Engineer: The target is the C2 domain-containing protein from Fulvivirga.
Target sequence: MIYKLRLLKLNCYRQNEADGDEIFIKYQNKRVWPLNSKYQKLNEGSAKLNLDISGIEKESMVTLELWDYDLFTPNDMLGTFSMLVNERGGPFTTDLKRDMGTDDSKYSIEWEVS
Starting binder sequence: QPSRARLRAYYRIFKILRDAVNAAGPSDSEGAEDVERNPDFRAFKAFLIESGVFDEFNVFRKQQ

The two are predicted to dock like this:
């Protein structure tokens, strides 16, 4: 069974004390969002994604990386979204998971399967 | 060590240059490549480094 994963929106529940993050999303080592710029600034609120990833086999784990863009220092990976694609449905919500083991739940992604 | 007012002035310049880079559209390039491609941004980075304030500016910038 081959599925389509639709990324609906990216939620930011709060920002740091600094100005909002300048974010982009990578899938399979390729930047896939934003479509019209290098990054999108996101403070508390939501950004529409409306992106499709096709050709997903049943029980596949789809992993997206959320990145912070920077001009003077290397970009920082903020964390990953891991979505188990097992059946049609949605919307589902997945929280950002950080590599350092700290779960701050600052970001989530909403997605659906068709 | 630069004053807070001077760091804020540098930050205003940084934001102008950053917005110009972002408006150029998506690419696979890293930020450092984008800076090197823009003569004004390259000169601004060089100025901060030669003035000895680059590291402090980056700390200041990330707190804004």
């Amino acid at each position: 069974m081959i599925y389509k994963l639709r990324l609906l929106k990216l939620n930011c529940y709060r920002q740091n004390e600094a100005d909002g993050d300048e974010i982009f999303i990578k899938y399979q080592n390729k930047r896939v969002w934003p479509l019209n710029s290098k990054y999108q600034k996101l403070n508390e609120g939501s950004a529409k994604l409306n992106l499709d990833i096709s050709g997903i086999e049943k029980e596949s784990m789809v992993t997206l990386e959320l990145w912070d863009y920077d001009l003077f220092t290397p970009n920082d990976m903020l964390g990953t979204f891991s979505m188990l694609v097992n059946e049609r449905g949605g919307p589902f919500t997945t929280d950002l998971k950080r590599d350092m083991g700290t779960d701050d739940s600052k970001y989530s992604i909403e997605w659906e399967v068709s | 060590q630069p004053s807070r007012a001077r760091l804020r002035a540098y930050y205003r310049i940084f934001k102008i240059l950053r917005d110009a880079v972002n408006a150029a559209g998506p690419s696979d390039s890293e930020g450092a490549e984008d800076v090197e491609r823009n003569p004004d941004f390259r000169a601004f980075k060089a100025f901060l480094i030669e003035s000895g304030v680059f590291d402090e500016f980056n700390v200041f910038r990330k707190q804004q």

Analyst: The structures and the binding outcomes we discuss are all computed; none of them has been measured.

Engineer: The first step is R18Y. R18 sits on helix 1 of the binder, where it forms a salt bridge with target E22, hydrogen-bonds to target Y39 and lies against Y39 and L71. It is also close to target K41, a like charge. I only have budget for variants predicted to improve binding. Does R18Y qualify?

Analyst: It doesn't; predicted binding goes down. Y18 touches target E22, Y39, Y69 and L71, and its side chain hydrogen-bonds to the backbone of Y69. The likely cost is the salt bridge, since a neutral tyrosine cannot pair with the negative charge of E22. R18 stays.

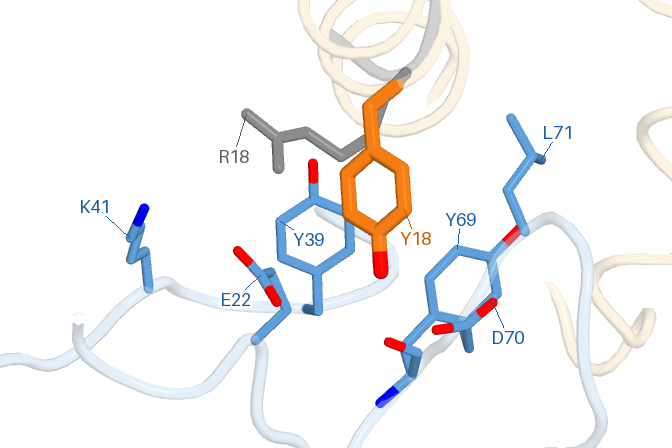
Close-up of R18Y, with the old side chain in gray, the new one in orange and target residues E22, Y39, K41, Y69, D70 and L71 in blue. Only one of the repeated predictions is pictured each time, with dashes for its possible hydrogen bonds; the discussion ignores those that don't recur across predictions.

Engineer: Next is G31M, at binder helix 2. G31 has no side chain to offer and makes only slight contact with target Y69, D70 and L71. Does predicted binding survive G31M intact?

Analyst: No, it weakens greatly. The model no longer finds a reliable placement for the binder, so there are no new contacts to interpret. One plausible reason is size: methionine puts a long side chain where there was none. The parent sequence keeps G31.

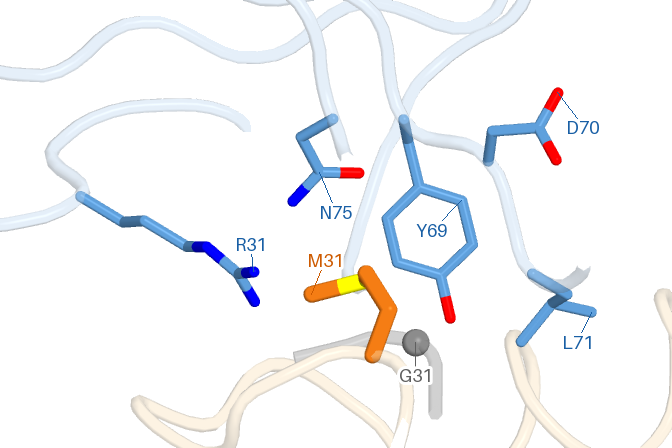
Close-up of G31M, with target residues R31, Y69, D70, L71 and N75.

Engineer: The next step is F44I, on helix 3. F44 only grazes target F72. Is predicted binding to the target diminished in the F44I variant?

Analyst: No; it is enhanced, by a clear margin. Yet I44 itself has no lasting contact with the target. Elsewhere, binder R18 gains contact with target E22 but loses L71, S29 gains a hydrogen bond to K38, and N58 now touches T73. The backbone hydrogen bond from G25 to K38 disappears, as does F41's contact with L71. These mixed changes don't clearly explain the gain. F44I joins the parent sequence.

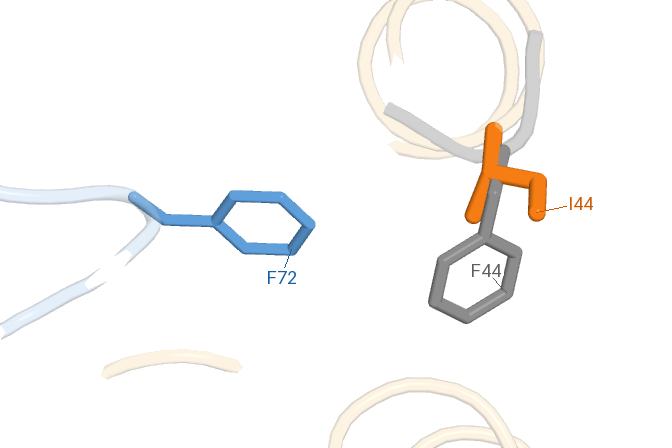
Close-up of F44I beside target residue F72.

Engineer: With I44 in place, this step pairs R18K with S29D. R18 has its salt bridge to target E22, a hydrogen bond to Y39 and contact with both. S29, in the loop after helix 1, hydrogen-bonds to target K38 through its backbone and its side chain. Compare the R18K, S29D variant with the parent sequence: which is predicted to bind more tightly?

Analyst: The parent sequence, by a large margin. K18 keeps the salt bridge with E22 and touches Y39, Y69 and L71, but the hydrogen bond to Y39 is gone. D29 gives up both bonds to K38 for a backbone hydrogen bond to target R31. The lost hydrogen bonds may contribute, though the pair cannot show which substitution does the harm. Neither is kept.

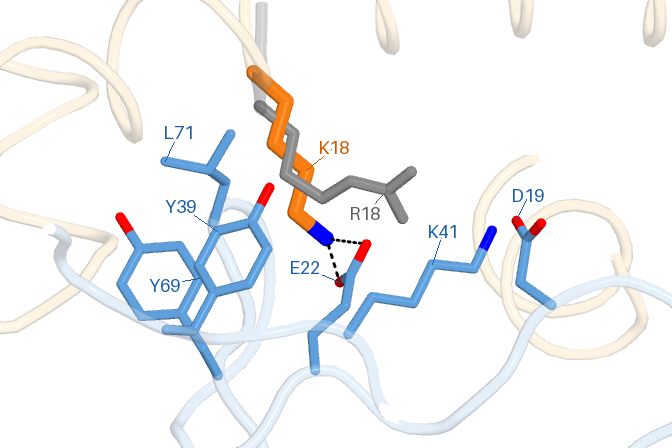
Close-up of R18K, with target residues D19, E22, Y39, K41, Y69 and L71.

Engineer: Now N58E, on helix 4, where N58 rests against target T73. I can only afford variants predicted to bind better. Does N58E qualify?

Analyst: It doesn't; predicted binding drops sharply. E58 leaves T73, touches target F72 and brings its negative charge near D70, which is also negative. Repulsion between the two is a likely reason. Binder L48 also loses its contact with F72. N58 remains in the parent sequence.

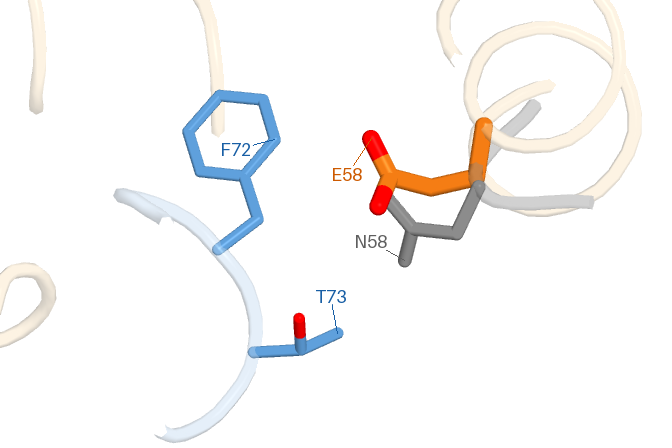
Close-up of N58E, with target residues F72 and T73.

Engineer: This step combines G31P and F41A. G31, on helix 2, still has only light contact with target Y69, D70 and L71, while F41, on helix 3, has no lasting target contact in the current model. Does predicted binding survive the pair intact?

Analyst: Yes, and it improves clearly. P31 now rests against target Y69, L71 and N75, while A41 makes only slight contact with F72. Binder L17 also reaches F72, and R18 adds a backbone hydrogen bond to Y39 and contact with Y69. The nonpolar surface of P31 probably helps, but the two substitutions were not tested apart. Both are carried forward.

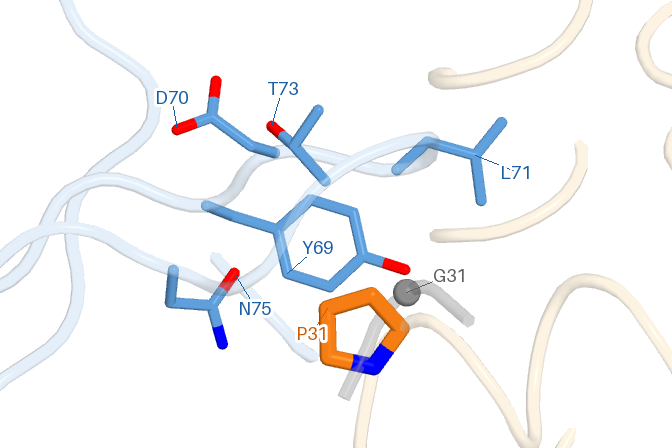
Close-up of G31P, with target residues Y69, D70, L71, T73 and N75.

Engineer: From that new parent sequence, the step is N22L on helix 1. The N22 side chain hydrogen-bonds to the backbone of target K38 and Y39, and also lies against Y39. Is predicted binding diminished in the N22L variant?

Analyst: Yes, severely. L22 still touches target K38 and Y39, but without the hydrogen bonds. That is the likely reason: leucine's side chain cannot form them, so polar backbone groups lose their partner. A new salt bridge between binder K62 and target D76 does not rescue the prediction. N22 is retained.

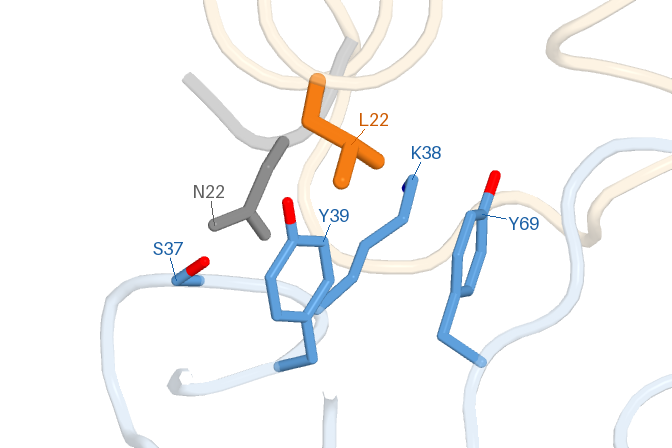
Close-up of N22L, with target residues S37, K38, Y39 and Y69.

Engineer: Next come A41E and K45R, both on helix 3. A41 has slight contact with target F72, and K45 lies against the same residue. Which is predicted to bind the target more tightly, this variant or the parent sequence?

Analyst: The parent sequence, by far. The variant has no dependable predicted pose, so its contacts cannot be read. A charged glutamate near the nonpolar ring of F72 is a possible problem, whereas K45R preserves the positive charge. Still, the pair leaves the cause unresolved. A41 and K45 stay.

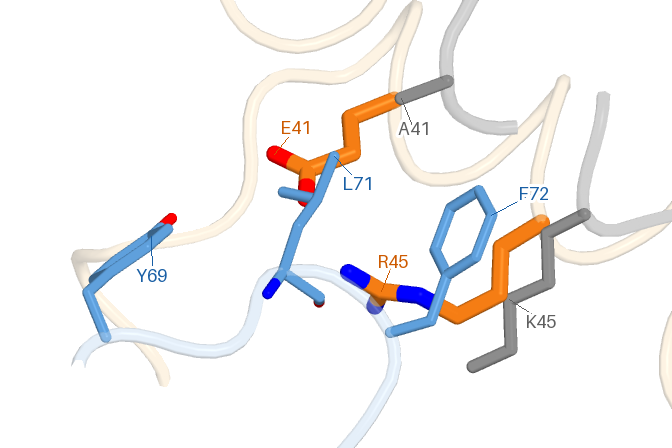
Close-up of K45R and A41E, the variant laid onto the earlier design's pose, with target residues Y69, L71 and F72.

Engineer: The next pair is S27Q and R61H. S27, in the loop, makes a backbone hydrogen bond to target R31 and touches S37. R61, on helix 4, forms a salt bridge with target D70 and hydrogen-bonds to T73. I'm funding only predicted improvements. Do these substitutions qualify?

Analyst: They don't; predicted binding falls a long way. Q27 has only light contact with target R31 and K38, and H61 is limited to similarly light contact with G20, D21 and D70. Losing R61's salt bridge is a likely part of the cost, since histidine is smaller and often uncharged. The share due to S27Q is unknown. Both are dropped.

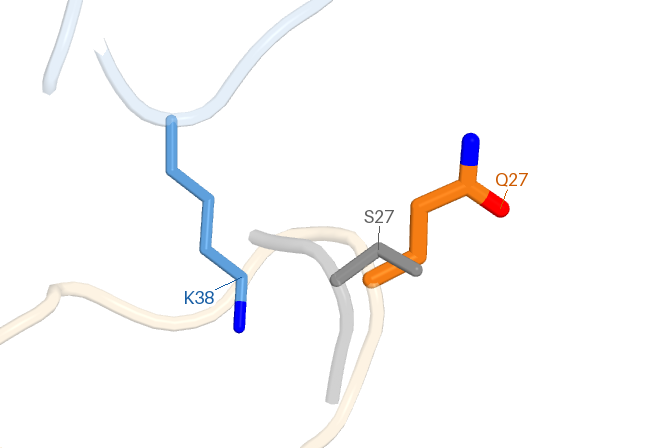
Close-up of S27Q, the old binder laid onto the new pose, with target residue K38.

Engineer: This step is P31F with K62V. P31 rests against target Y69, L71 and N75 from helix 2. K62, on helix 4, touches T73 and hydrogen-bonds to it. Does predicted binding survive both changes intact?

Analyst: No, it weakens greatly, and the model cannot place the binder with confidence. Valine can neither replace lysine's hydrogen bond nor carry its charge, and phenylalanine is bulkier than proline. Either could hurt, but the pair doesn't separate them. The parent sequence is unchanged.

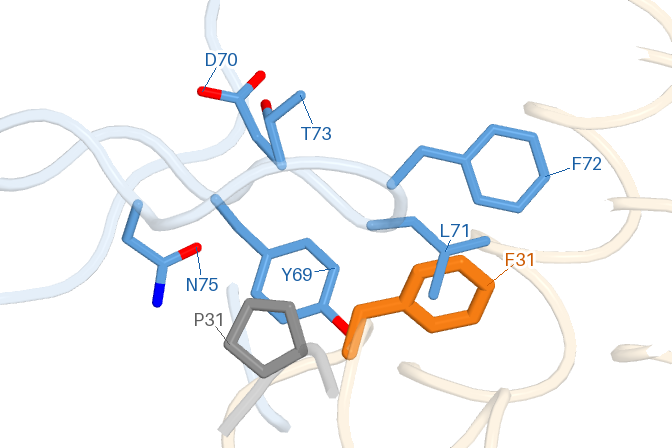
Close-up of P31F, the variant laid onto the earlier design's pose, with target residues Y69, D70, L71, F72, T73 and N75.

Engineer: Two loop substitutions follow, P26S and S29D. P26 makes a backbone hydrogen bond to target K38, and S29 only skims target R31 and K38. Is predicted binding diminished in this variant?

Analyst: No, it is essentially undiminished, but it isn't improved either. S26 makes a backbone hydrogen bond to target R31 and touches N36 and S37; D29 makes one to K38. Binder D28 gains a salt bridge with R31, and S27 gains hydrogen bonds to K38. Against that, L17 loses contact with L71 and F72, and V21 loses K38. These gains and losses may offset each other. The substitutions are not carried forward.

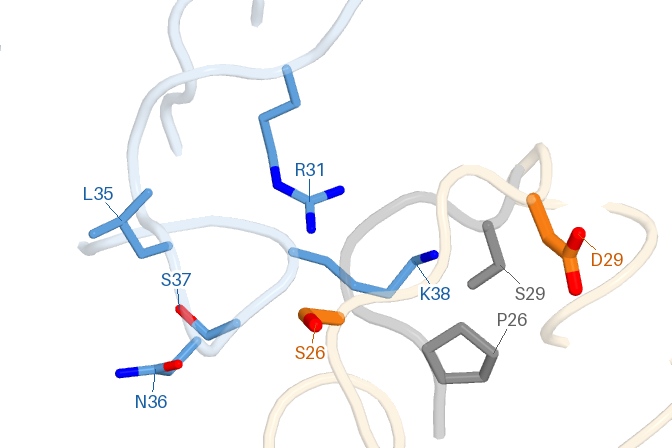
Close-up of P26S and S29D, with target residues R31, L35, N36, S37 and K38.

Engineer: Now D28E plus V35P. D28, in the loop, has slight contact with target R31. V35, within helix 2, lies against target L71 and F72. Compare this variant with the parent sequence: which has the tighter predicted binding?

Analyst: The parent sequence does, by a large margin. The whole binder shifts. E28 has no lasting contact, while P35 touches target F72, T73 and P74 but loses L71. Binder Y11 also loses its hydrogen bond to D19. Proline lacks the backbone hydrogen that helices normally use, so V35P may disturb helix 2, though D28E is not ruled out as a cause. Neither is adopted.

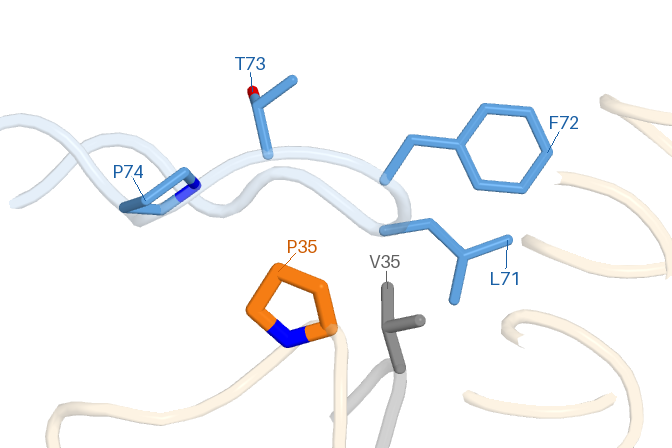
Close-up of V35P, the old binder laid onto the new pose, with target residues L71, F72, T73 and P74.

Engineer: The next step is Y11T with S27N. Y11, on helix 1, hydrogen-bonds to target D19. S27 has its backbone hydrogen bond to target R31 and contact with S37. With budget only for predicted gains, does this variant qualify?

Analyst: It doesn't; predicted binding is far weaker, and no trustworthy pose emerges. Threonine is much smaller than tyrosine, so it may fail to reach D19. S27N could matter too, and nothing here isolates it. Y11 and S27 remain.

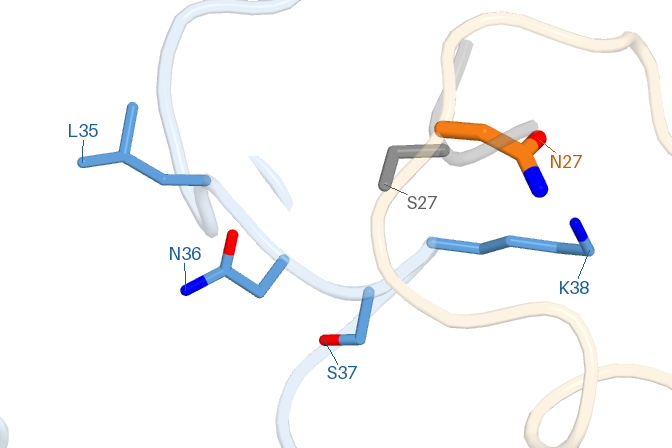
Close-up of S27N, the variant laid onto the earlier design's pose, with target residues L35, N36, S37 and K38.

Engineer: This step returns to helix 1 with R18N alone. R18 now touches target E22, Y39, Y69 and L71, keeps its salt bridge with E22 and makes a backbone hydrogen bond to Y39. Does predicted binding survive R18N intact?

Analyst: No, it is much weaker. N18 retains only the backbone hydrogen bond to target Y39. Binder K15 picks up a salt bridge with E22, but that does not make up the loss. Asparagine is shorter and uncharged, so it likely cannot replace either the reach or the charge of arginine. R18 stays.

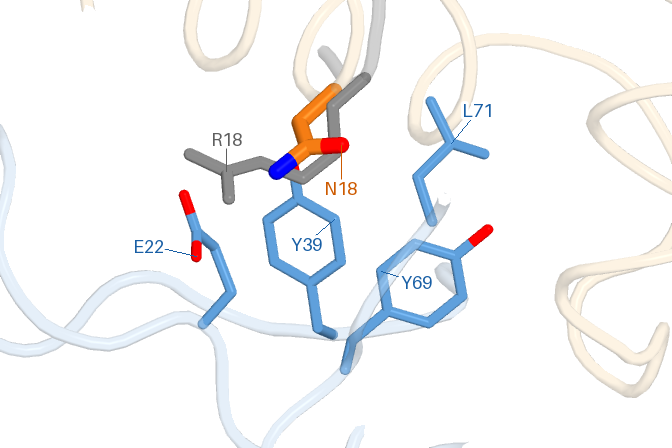
Close-up of R18N, with target residues E22, Y39, Y69 and L71.

Engineer: Next, S27Q is paired with P31R. S27 still makes its backbone hydrogen bond to target R31 and touches S37, while P31 rests against target Y69, L71 and N75. Is predicted binding diminished in this variant?

Analyst: Yes, strongly. Yet Q27 keeps that backbone bond, adds a side-chain hydrogen bond to the backbone of target P34, and touches L35. The new binder arginine at 31 touches target D70, L71, T73 and P74 and hydrogen-bonds to the backbone of L71 and T73. Binder V35 loses F72, and A24 loses its backbone bond to K38. The contacts do not explain so large a drop. P31 and S27 are retained.

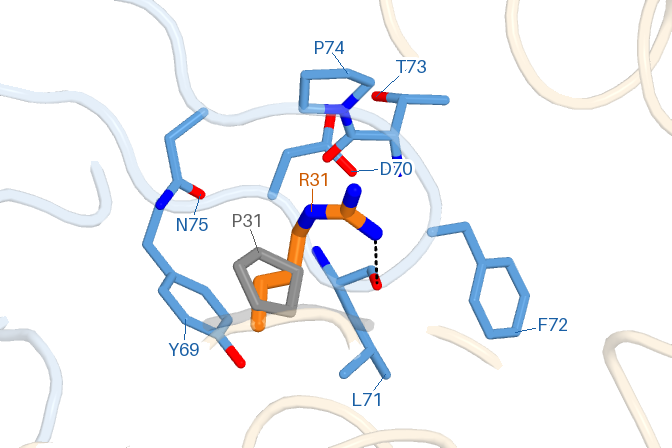
Close-up of P31R, with target residues Y69, D70, L71, F72, T73, P74 and N75.

Engineer: The next pair, G25D and D28W, is in the loop between helices 1 and 2. G25 has slight contact with target K38, and D28 has slight contact with target R31. Compare the variant with the parent sequence: which is predicted to bind the target more tightly?

Analyst: The variant, clearly. W28 lies against target R31, V32, P34 and L35, and its side chain hydrogen-bonds to the backbone of P34 and S37. D25 makes a backbone hydrogen bond to K38. The large aromatic surface of W28 is a likely contributor, though G25D came with it. Both enter the parent sequence.

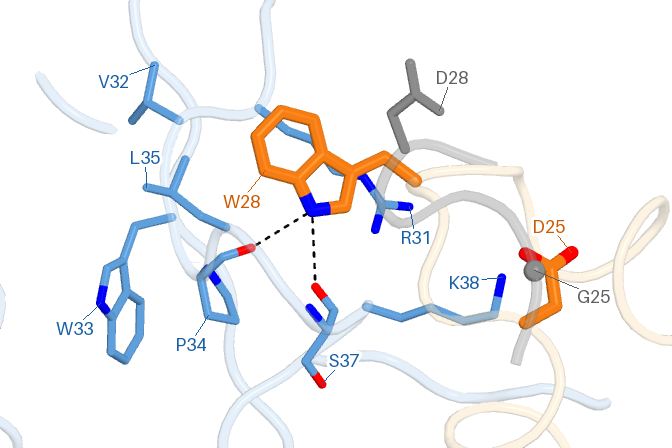
Close-up of D28W and G25D, with target residues R31, V32, W33, P34, L35, S37 and K38.

Engineer: With those in place, the step is F14L plus K45Q. F14, on helix 1, lies against target L71 and F72; K45, on helix 3, lies against F72. Only predicted improvements get funded. Does this one qualify?

Analyst: It doesn't; predicted binding collapses, with no reliable placement of the binder. Leucine lacks the aromatic ring that F14 offers to F72, which may be part of the reason. K45Q removes a positive charge at the same time, so the blame cannot be assigned. Neither substitution is kept.

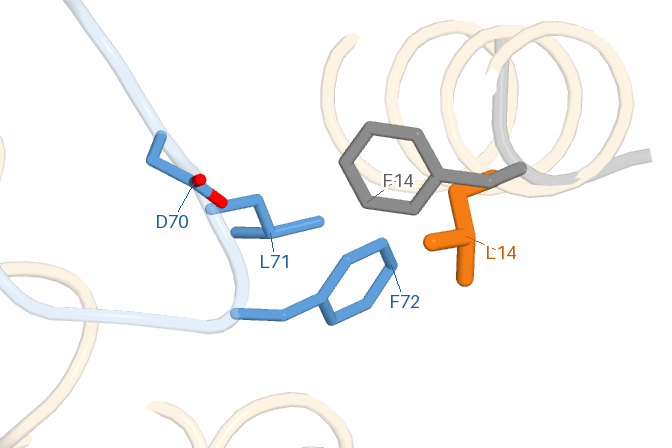
Close-up of F14L, with target residues D70, L71 and F72.

Engineer: This step joins K15H and N22Y on helix 1. K15 touches target D19 and forms a salt bridge with it. The N22 side chain hydrogen-bonds to target S37 and to the backbone of K38, and lies against K38 and Y39. Does predicted binding survive the pair intact?

Analyst: No, it is far weaker, and again the pose is unreliable. Tyrosine is much bulkier than asparagine and may not fit the same space, while histidine is a weaker partner for D19 because it is often uncharged. The two effects remain entangled. K15 and N22 stay.

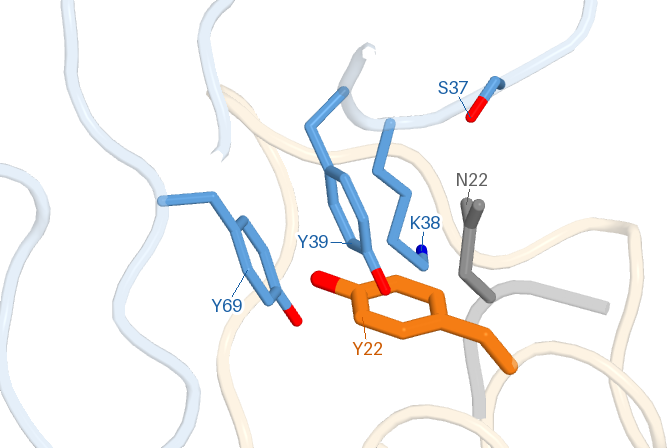
Close-up of N22Y, the variant laid onto the earlier design's pose, with target residues S37, K38, Y39 and Y69.

Engineer: Which sequence stands as the overall best?

Analyst: The one carrying F44I, G31P, F41A, G25D and D28W. It is predicted to bind far better than the starting design, with a confidently modelled interface.
Final binder sequence: QPSRARLRAYYRIFKILRDAVNAADPSWSEPAEDVERNPDARAIKAFLIESGVFDEFNVFRKQQ

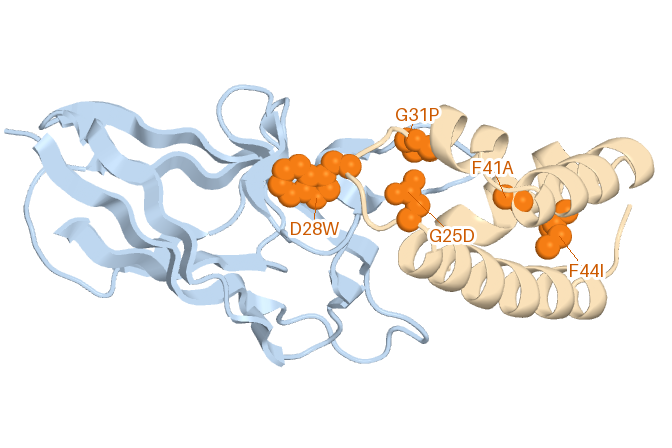
The whole final complex, with the target in pale blue, the binder in pale orange and the side chains that differ from the start as orange spheres.

Engineer: What does this target want from a binder?

Analyst: The predictions favor a nonpolar cluster around target F72 and L71. In the final model, binder F14, L17 and V35 touch both, while I44, L48, F54 and F57 gather on F72. Keep these side chains nonpolar, and be wary of F14L and V35P, although each was tested only alongside another substitution.

Around that cluster, polar contacts need specific partners. Arginine is favored at 18, facing target E22 and Y39: tyrosine and asparagine each do worse alone, and lysine does worse alongside S29D. Asparagine is favored at 22, where its side chain bonds to S37 and the K38 backbone; leucine alone is much worse, and tyrosine fails in a pair. Positive charges at K15, R61 and K62 suit target D19, D70 and D76, but their replacements were all tested in pairs. At 58, avoid a negative charge near D70.

At 31, proline is the favored choice, resting on Y69, L71 and N75. Methionine alone is far worse, and phenylalanine and arginine fail in pairs. In the loop, a large aromatic at 28 appears to suit R31, V32, P34 and L35, with G25D sharing the credit. Keep serine at 27, since every variant with glutamine or asparagine there is much worse, always with a second change present. S29D is less clear: it appears in one much weaker pair and one neutral pair.

Finally, counting contacts is not enough. The P31R pair gains several and is still predicted to be far weaker, while F44I helps without a lasting contact of its own at that step.